# Shaping a nanobody against a D-alanyl carrier protein

The surface this binder covers is a largely hydrophobic patch, formed by helices and a neighbouring loop and edged with a few polar and charged side chains. It belongs to a D-alanyl carrier protein from Eubacteriales. The binder is a 120-residue nanobody, which presents three variable loops, CDR1 to CDR3, on a fixed framework.

Target sequence: MEEQIIAMLGDICGADPGEIQPDTALFDEGILDSFGLVQLIVALEEAFGVALDPAELERAQMATPDAIAATVRAAQG

Starting nanobody: QVQLQESGGGLVQAGGSLRLSCAASGSSISDHVMGWYRQAPGKQRELLASISPEGSTFYADSVKDRFTISRDNAKNTVYLQINSLKPEDTAVYYCNSLYDTGYGPFEVYWGQGTQVTVSS

The two are predicted to dock like this:
């Protein structure tokens, strides 16, 4: 899961996946912004069969690949 | 808080074009990520196009080359030009706004939608 999320971040945000670690601070390092977040949410919903409402998400839940993975797993049940 | 109102939908023949508008009120959308989605009956809502505050754009593959998103921050309005329309483009079209406050939950707003119907 985490490797898929890192690959998605590379594609959506134009970042080298080799530069992204599971604990990389995506917003603080400028890798992920609101524009990328919209695309990432759609990609996560399609790939993992979940519903993610950005109005119910905390910024911290999307701040690292590890946090994103935990958020997706919680949405899967 | 932001209120979004879509307009410009209607009935159009296949091959036709429409320009959808999304007028925002309450607060400025100049620093929001704006998007257009559509939902056909019995289907999930799908992202069609998104535009950043800086003017960068994203398009879903299904509408790439036919749809164009733009924004006019002076008018607090976002547009979607939809060309070469097909019957499968028939749906309710929704405007969306997202703003990252830098902490806590994201600010997300939706319009009520405008119907686009494409006849063969």
């Amino acid at each position: 899961m985490e490797e898929q999320i890192i690959a998605m971040l590379g594609d959506i945000c134009g970042a080298d996946p080799g530069e992204i670690q599971p604990d990389t601070a995506l917003f603080d390092e400028g890798i992920l912004d609101s524009f990328g977040l919209v695309q990432l949410i759609v990609a996560l919903e399609e790939a993992f069969g979940v519903a993610l409402d950005p109005a119910e998400l905390e910024r911290a839940q999307m701040a690292t690949p590890d946090a994103i993975a935990a958020t997706v797993r919680a949405a899967q049940g | 808080q932001v209120q979004l109102q879509e307009s410009g939908g209607g009935l159009v023949q296949a091959g036709g074009s429409l320009r959808l508008s999304c007028a925002a009120s309450g607060s400025s959308i100049s620093d929001h990520v704006m998007g257009w989605y559509r939902q056909a009956p019995g289907k999930q809502r799908e992202l069609l196009a998104s535009i950043s505050p800086e003017g960068s754009t994203f398009y879903a593959d299904s509408v790439k080359d036919r749809f164009t998103i733009s924004r006019d921050n002076a008018k607090n309005t976002v547009y979607l030009q939809i060309n070469s329309l097909k019957p499968e483009d028939t749906a309710v079209y929704y405007c969306n706004s997202l703003y990252d406050t830098g902490y806590g939950p994201f600010e997300v707003y939706w319009g009520q939608g405008t119907q686009v119907t494409v006849s063969s």

All the structures and binding outcomes here come from computer prediction, and none has been measured. Residues are numbered sequentially along each chain, without an antibody numbering scheme. Each design changes the incumbent, the best binder so far, and is judged against it.

## Design 1: L98Y

The binder's L98, in CDR3, rests against the target's S34 and P54. True or false: L98Y would boost predicted affinity?

Prediction: False; affinity goes down. Tyrosine keeps both contacts and also reaches the target's L37 and V38. Extra contact need not mean a better fit, and the rigid ring with its hydroxyl may suit this hydrophobic spot less well than leucine does.

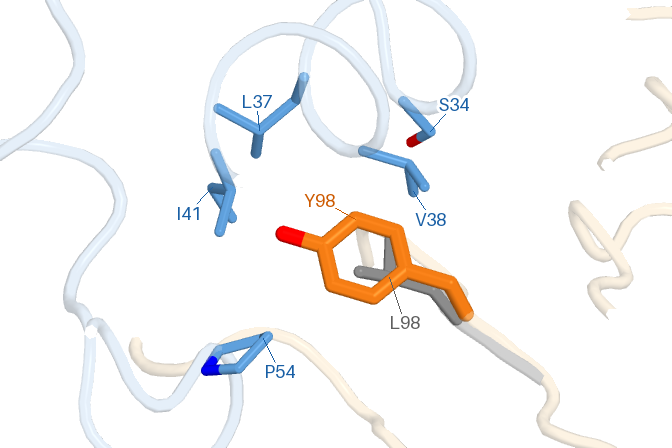
L98Y beside the target's S34, L37, V38 and P54, with the old side chain gray, the new one orange and target residues blue. The close-ups each come from a single predicted structure, whose polar contacts are dashed; some don't hold up in repeat predictions, and the text doesn't count them.

## Design 2: F58Y

In CDR2, the binder's F58 lies against the target's F35 and Q39. Is the F58Y variant modelled as a weaker or stronger partner?

Prediction: Apparently neither. Tyrosine meets the same two residues, so the ring seems to do the work while the added hydroxyl is merely tolerated. The starting design remains the incumbent.

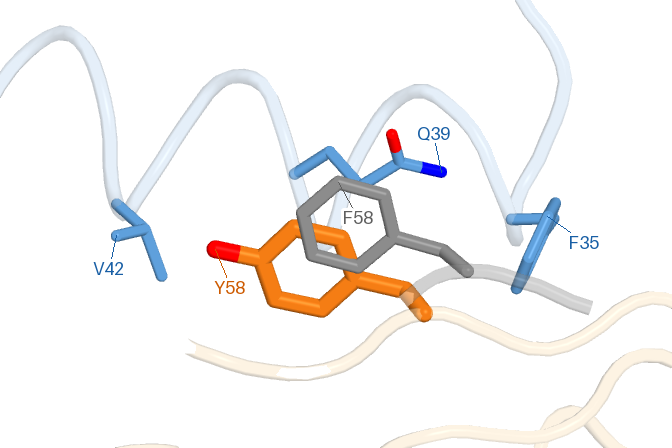
F58Y with the target's F35, Q39 and V42.

## Design 3: P105T

The binder's P105, in CDR3, sits against the target's E58. Would P105T be expected to raise or lower binding?

Prediction: Raise it, most likely. Threonine leaves E58 and only grazes the target's R59, so its own contacts do not explain the gain. Proline restricts the backbone, and removing it may let the loop settle more comfortably. P105T is carried forward in the new incumbent.

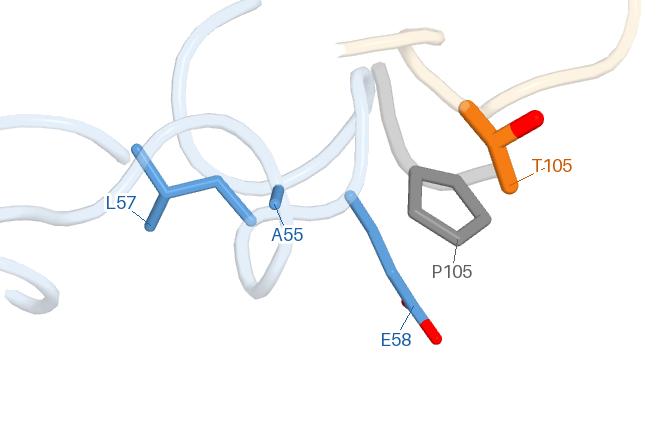
P105T near the target's A55, L57 and E58.

## Design 4: G104L and F106E

The binder's G104 makes a backbone-to-backbone hydrogen bond with the target's R59, while its CDR3 neighbour F106 leans on R59 and L37. How does predicted affinity respond to G104L and F106E together?

Prediction: It falls sharply, and the binder shifts on the target. L104 now meets the target's L37, and E106 finds no lasting partner. The binder's D100 loses its salt bridge to R59, and its L98 and V108 leave the target's P54. New contacts, from the binder's F58 to V42 and its W110 to A55, do not compensate. Putting a charge in place of a ring beside hydrophobic surface is a plausible cause, but the two changes cannot be separated here.

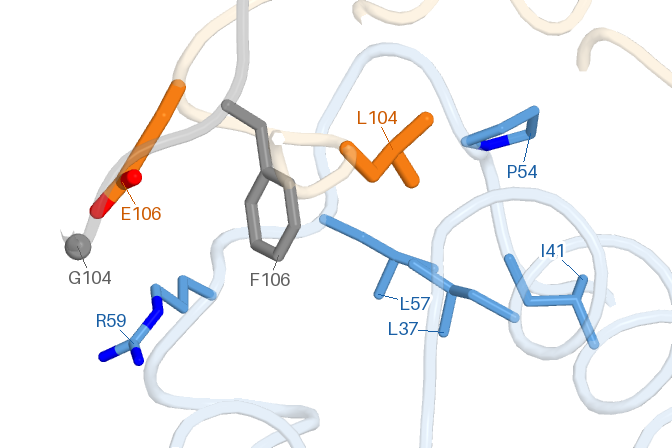
G104L and F106E near the target's L37, P54 and R59, with the old binder laid onto the new pose.

## Design 5: G104S

The incumbent still has G104, bonded through its backbone to the target's R59. If we introduce G104S, should we expect the binder to improve?

Prediction: No, expect no meaningful change. Serine keeps the hydrogen bond, which needs no side-chain atoms, and the loop apparently has room for it. The incumbent keeps glycine.

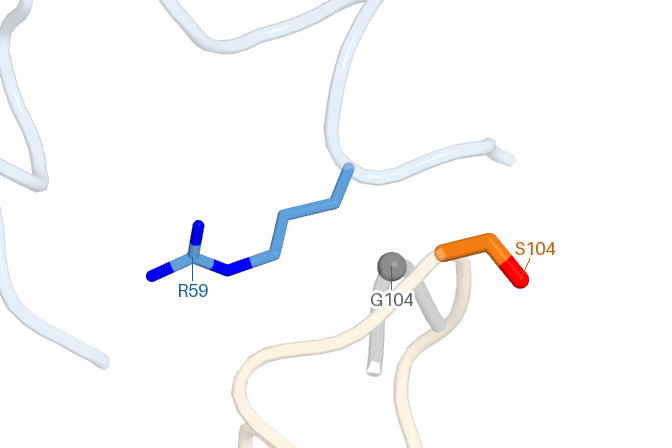
G104S beside the target's R59.

## Design 6: I51F and D100G

The binder's I51, in CDR2, only brushes the target's F35, and its D100, in CDR3, forms the salt bridge with R59. Is the variant with I51F and D100G predicted to bind more tightly or more loosely?

Prediction: Far more loosely. F51 is as peripheral as isoleucine was, while G100 gives up the bridge and just grazes the target's S34. The binder's G102 gains a backbone hydrogen bond to R59, without rescuing the design. The lost charge pair is the likelier cause, though I51F may contribute.

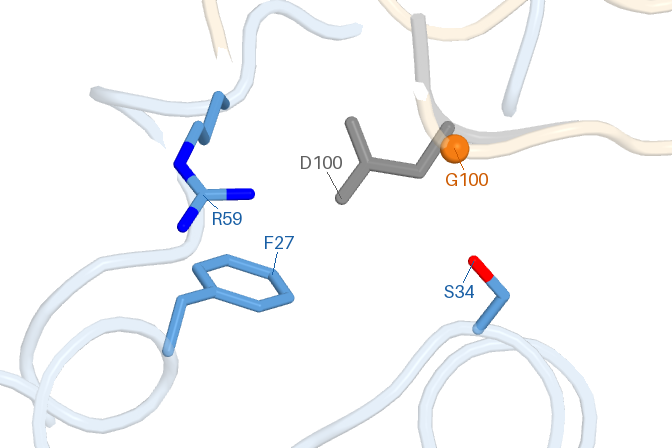
D100G with the target's F27, S34 and R59.

## Design 7: S52E

The binder's S52 is a small CDR2 residue touching the target's F35. True or false: S52E would strengthen predicted binding?

Prediction: False; affinity declines. Glutamate still touches F35, but it brings a negative charge close to the target's D33. Repulsion between the two acids probably accounts for the loss.

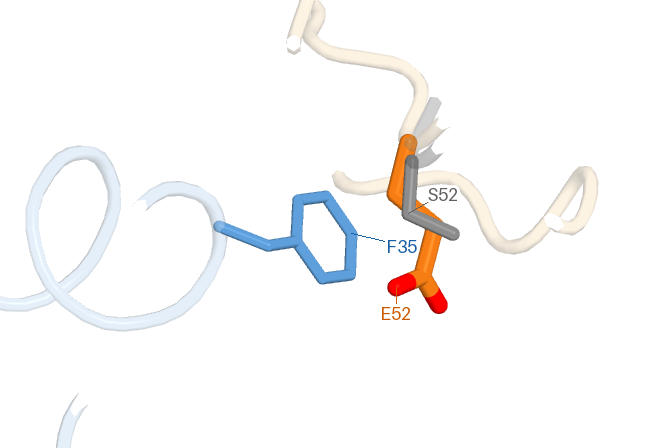
S52E next to the target's F35.

## Design 8: D100N

Asparagine has nearly the shape of the binder's D100, the salt-bridge partner of the target's R59, but carries no charge. Is the D100N variant modelled as a weaker or stronger partner?

Prediction: Much weaker, it appears. N100 makes only glancing contact with the target's F27, S34 and R59. This isolated change points to the charge itself as what matters, and suggests that losing it could suffice to explain design 6.

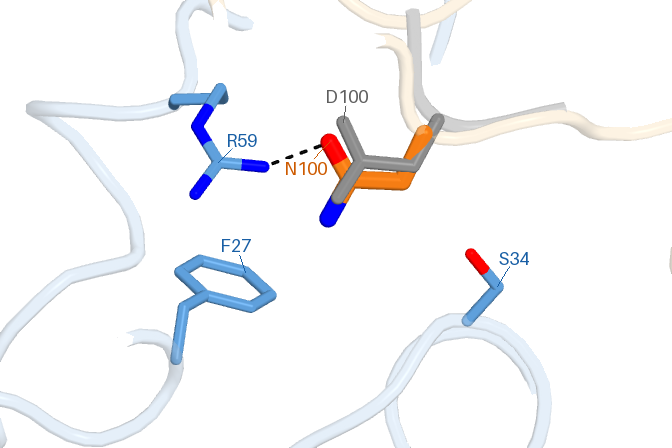
D100N among the target's F27, S34 and R59.

## Design 9: T57W and G104Q

The binder's T57, in CDR2, skims the target's F35, and its G104 holds the backbone bond to R59. Would T57W with G104Q be expected to raise or lower binding?

Prediction: Neither; binding is likely about the same. Tryptophan gets no better hold on F35, and glutamine preserves the backbone bond, as serine did. Both side chains seem to add little to the interface, and neither change is kept.

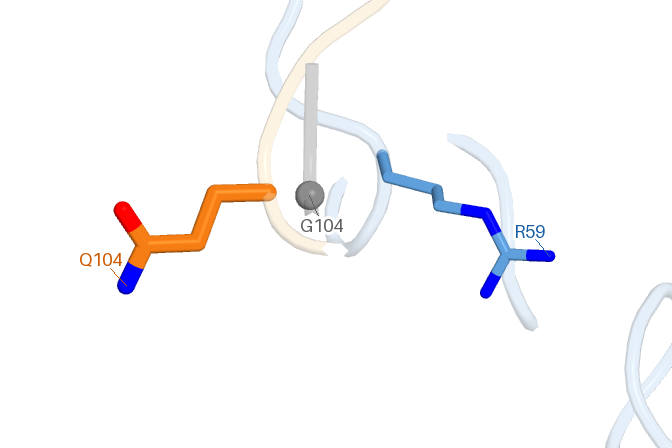
G104Q beside the target's R59.

## Design 10: F58Y with T105 in place

The binder's F58 still lies against the target's F35 and Q39, but the incumbent now carries P105T. What does F58Y do to predicted affinity in this setting?

Prediction: Affinity rises, and F58Y joins the incumbent. Tyrosine touches the same two residues, so the contacts do not explain why a previously neutral change now helps. The hydroxyl may suit the polar surroundings of Q39, and the difference from design 2 could reflect the altered CDR3 or variability in the prediction.

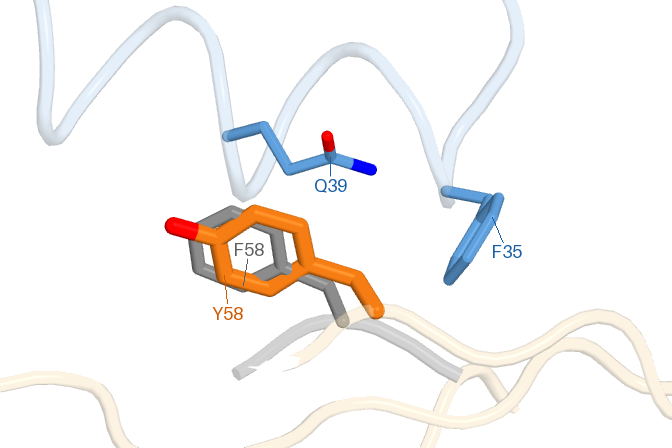
F58Y against the target's F35 and Q39.

## Design 11: F106L

The ring of the binder's F106 contacts both L37 and R59 of the target. If we introduce F106L, should we expect an improvement?

Prediction: No, expect a steep decline. Leucine holds on to L37 but loses R59. The binder's G104 also loses its backbone bond to R59, and its L98 leaves the target's P54. Hydrophobicity alone seems insufficient: a flat aromatic face can lie against arginine and may steady the surrounding loop.

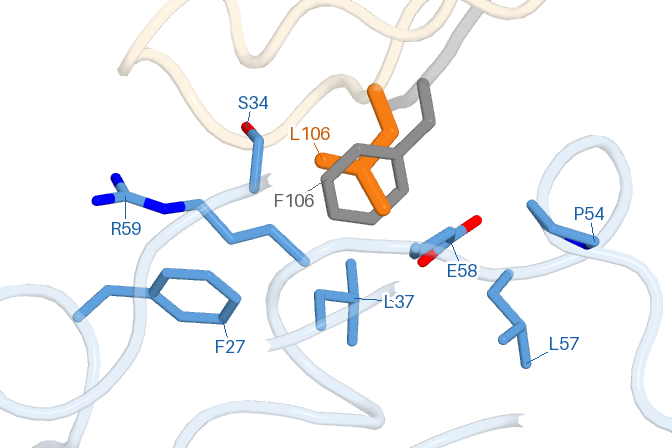
F106L amid target residues including L37, P54 and R59.

## Design 12: S50F

In the incumbent, the binder's S50 tucks against the target's F35, alongside other CDR2 residues. Is the S50F variant predicted to be a tighter or looser binder?

Prediction: Much looser. The new ring touches the target's F35, V38 and Q39, and the binder's F106 picks up the target's F27. However, the binder's Y58 loses F35. The bulky newcomer probably crowds a space that already fits well, displacing a useful contact.

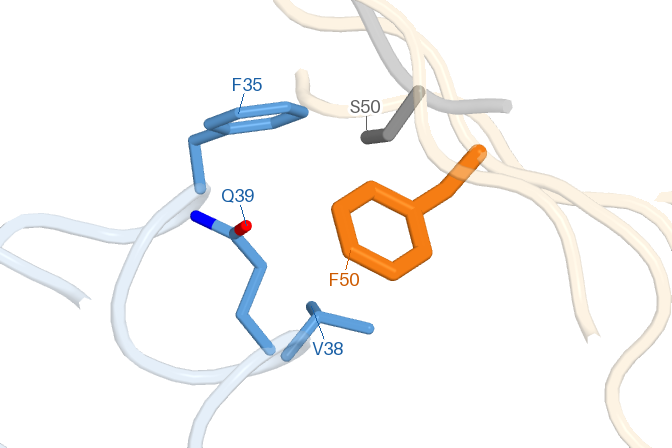
S50F with the target's F35, V38 and Q39.

## Design 13: V33Q and Y58S

The binder's V33, in CDR1, meets the target's S34 and F35, and its Y58 covers F35 and Q39. True or false: V33Q with Y58S would improve predicted affinity?

Prediction: False; affinity drops steeply. The model cannot place this binder reliably, so no new contacts can be described. Both changes remove nonpolar surface from around the target's F35, which could explain the loss, but neither can be blamed alone.

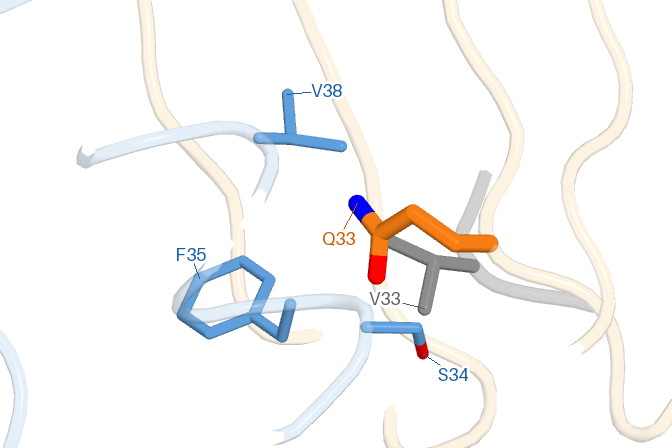
V33Q near the target's S34, F35 and V38.

## Design 14: F106H

Histidine offers a smaller, more polar ring than the binder's F106, which spans the target's L37 and R59. Is the F106H variant modelled as a weaker or stronger partner?

Prediction: Weaker, it appears. H106 trades those contacts for a hydrogen bond to the target's S34, and the binder's D100 loses its salt bridge with R59. The decline is milder than with leucine, but this ring seems too small or too polar to stand in for phenylalanine.

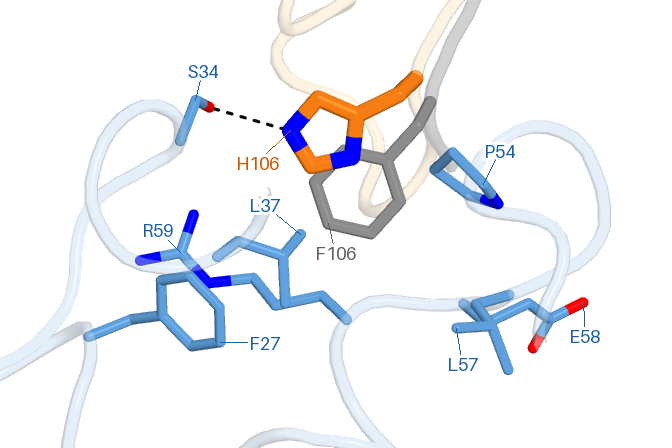
F106H with target residues including S34, L37 and R59.

## Design 15: L98D

In the incumbent, the binder's L98 nestles among the target's S34, V38 and P54. Would L98D be expected to raise or lower binding?

Prediction: Most likely lower it, and by a lot. No trustworthy arrangement of the complex emerges. Burying a charge against valine and proline would mean shedding water with no opposite charge to compensate. Together with L98Y, this suggests a site suited to a medium-sized nonpolar side chain.

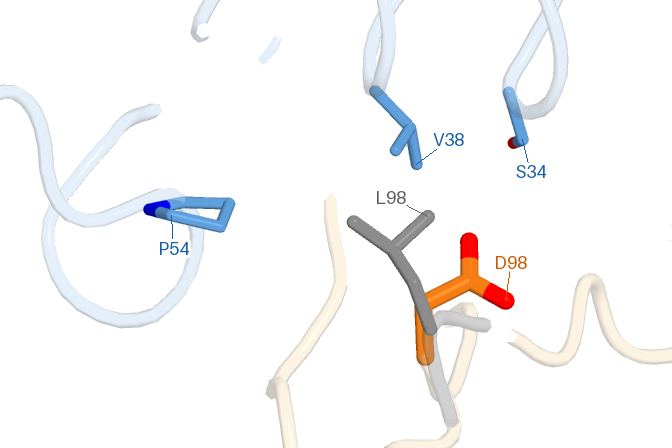
L98D by the target's S34, V38 and P54, with the variant laid onto the earlier design's pose.

## Design 16: F106S

Serine is a small polar substitute for the binder's F106, which lies against the target's L37 and R59. How does predicted affinity change with F106S?

Prediction: It falls a long way, and the binder's placement becomes too uncertain to read. Serine is presumably too short to span L37 and R59, in keeping with the losses predicted for leucine and histidine.

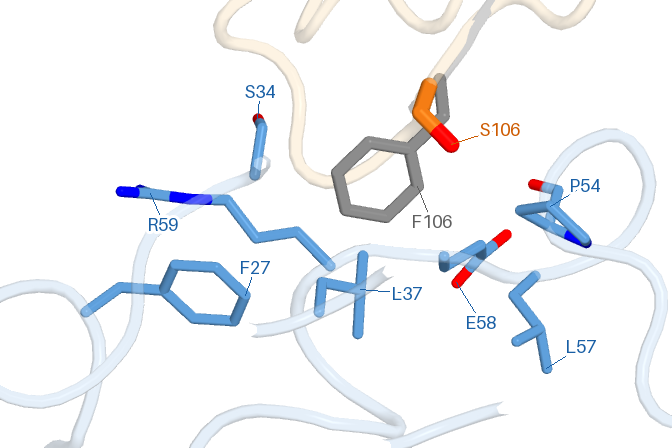
F106S near the target's L37, P54 and R59, with the variant laid onto the earlier design's pose.

## Design 17: S56K and F106Y

The binder's S56, in CDR2, touches the target's F35, and its F106 touches L37 and R59. If we introduce S56K and F106Y, should we expect the binder to improve?

Prediction: Yes, improvement is expected, and both changes are kept. K56 stays against F35 and Y106 retains L37 and R59, although the binder's L98 slips away from the target's S34. Tyrosine preserves the six-membered ring that the other replacements lacked, and lysine's positive charge may suit this generally acidic target. The contacts reveal no clear source for the gain, and neither change can take the credit alone.

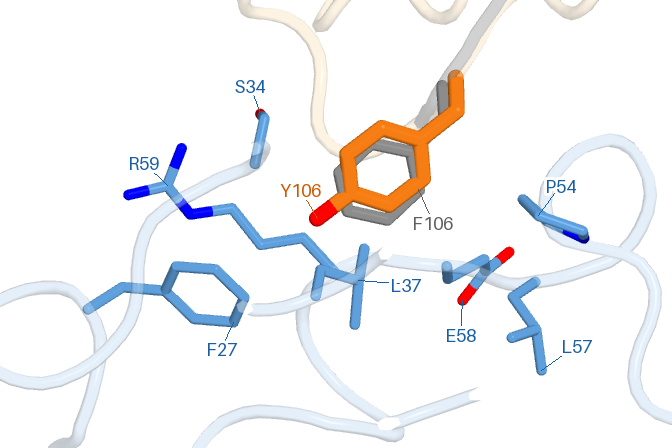
F106Y surrounded by target residues including F27, L37 and R59.

## What the target wants

Design 17 is the best overall, carrying S56K, F58Y, P105T and F106Y. It is predicted to bind far better than the starting nanobody, with a confidently modelled interface.

Final nanobody: QVQLQESGGGLVQAGGSLRLSCAASGSSISDHVMGWYRQAPGKQRELLASISPEGKTYYADSVKDRFTISRDNAKNTVYLQINSLKPEDTAVYYCNSLYDTGYGTYEVYWGQGTQVTVSS

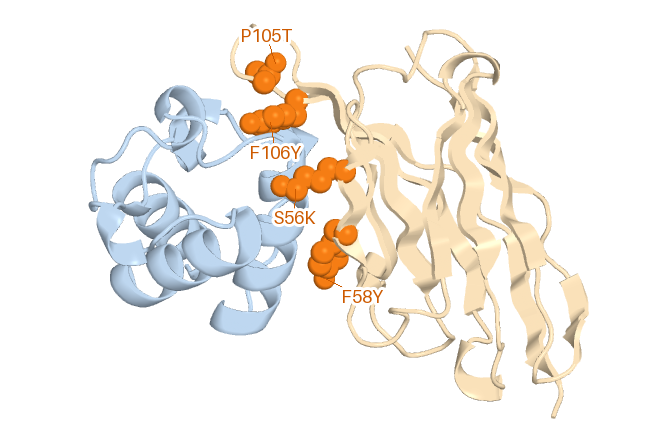
The whole final complex, with the target pale blue, the binder pale orange and side chains that differ from the start shown as orange spheres.

The predictions favor two main points of attachment. One is the target's R59, which the binder holds with a negative charge at 100, the backbone at 104 and a large aromatic ring at 106 that also covers the target's L37. Position 104 tolerates serine or glutamine, and threonine is preferred to proline at 105. Nearby, the binder's nonpolar L98 and V108 cover the target's P54, with V108 also reaching A55.

The other is the target's F35, enclosed by the binder's V33, S50, S52, K56 and Y58. Here the predictions favor a small residue at 50 and tyrosine at 58, where the ring also meets the target's Q39. The framework residue L47 extends the interface to the target's V42.

The predictions argue against removing the binder's charge at 100, putting a smaller or nonaromatic side chain at 106, or placing an acid at 52 or 98. They also discourage making 33 and 58 polar and ringless together, and adding bulky rings at 50 or 98, where touching more of the target comes with weaker predicted binding.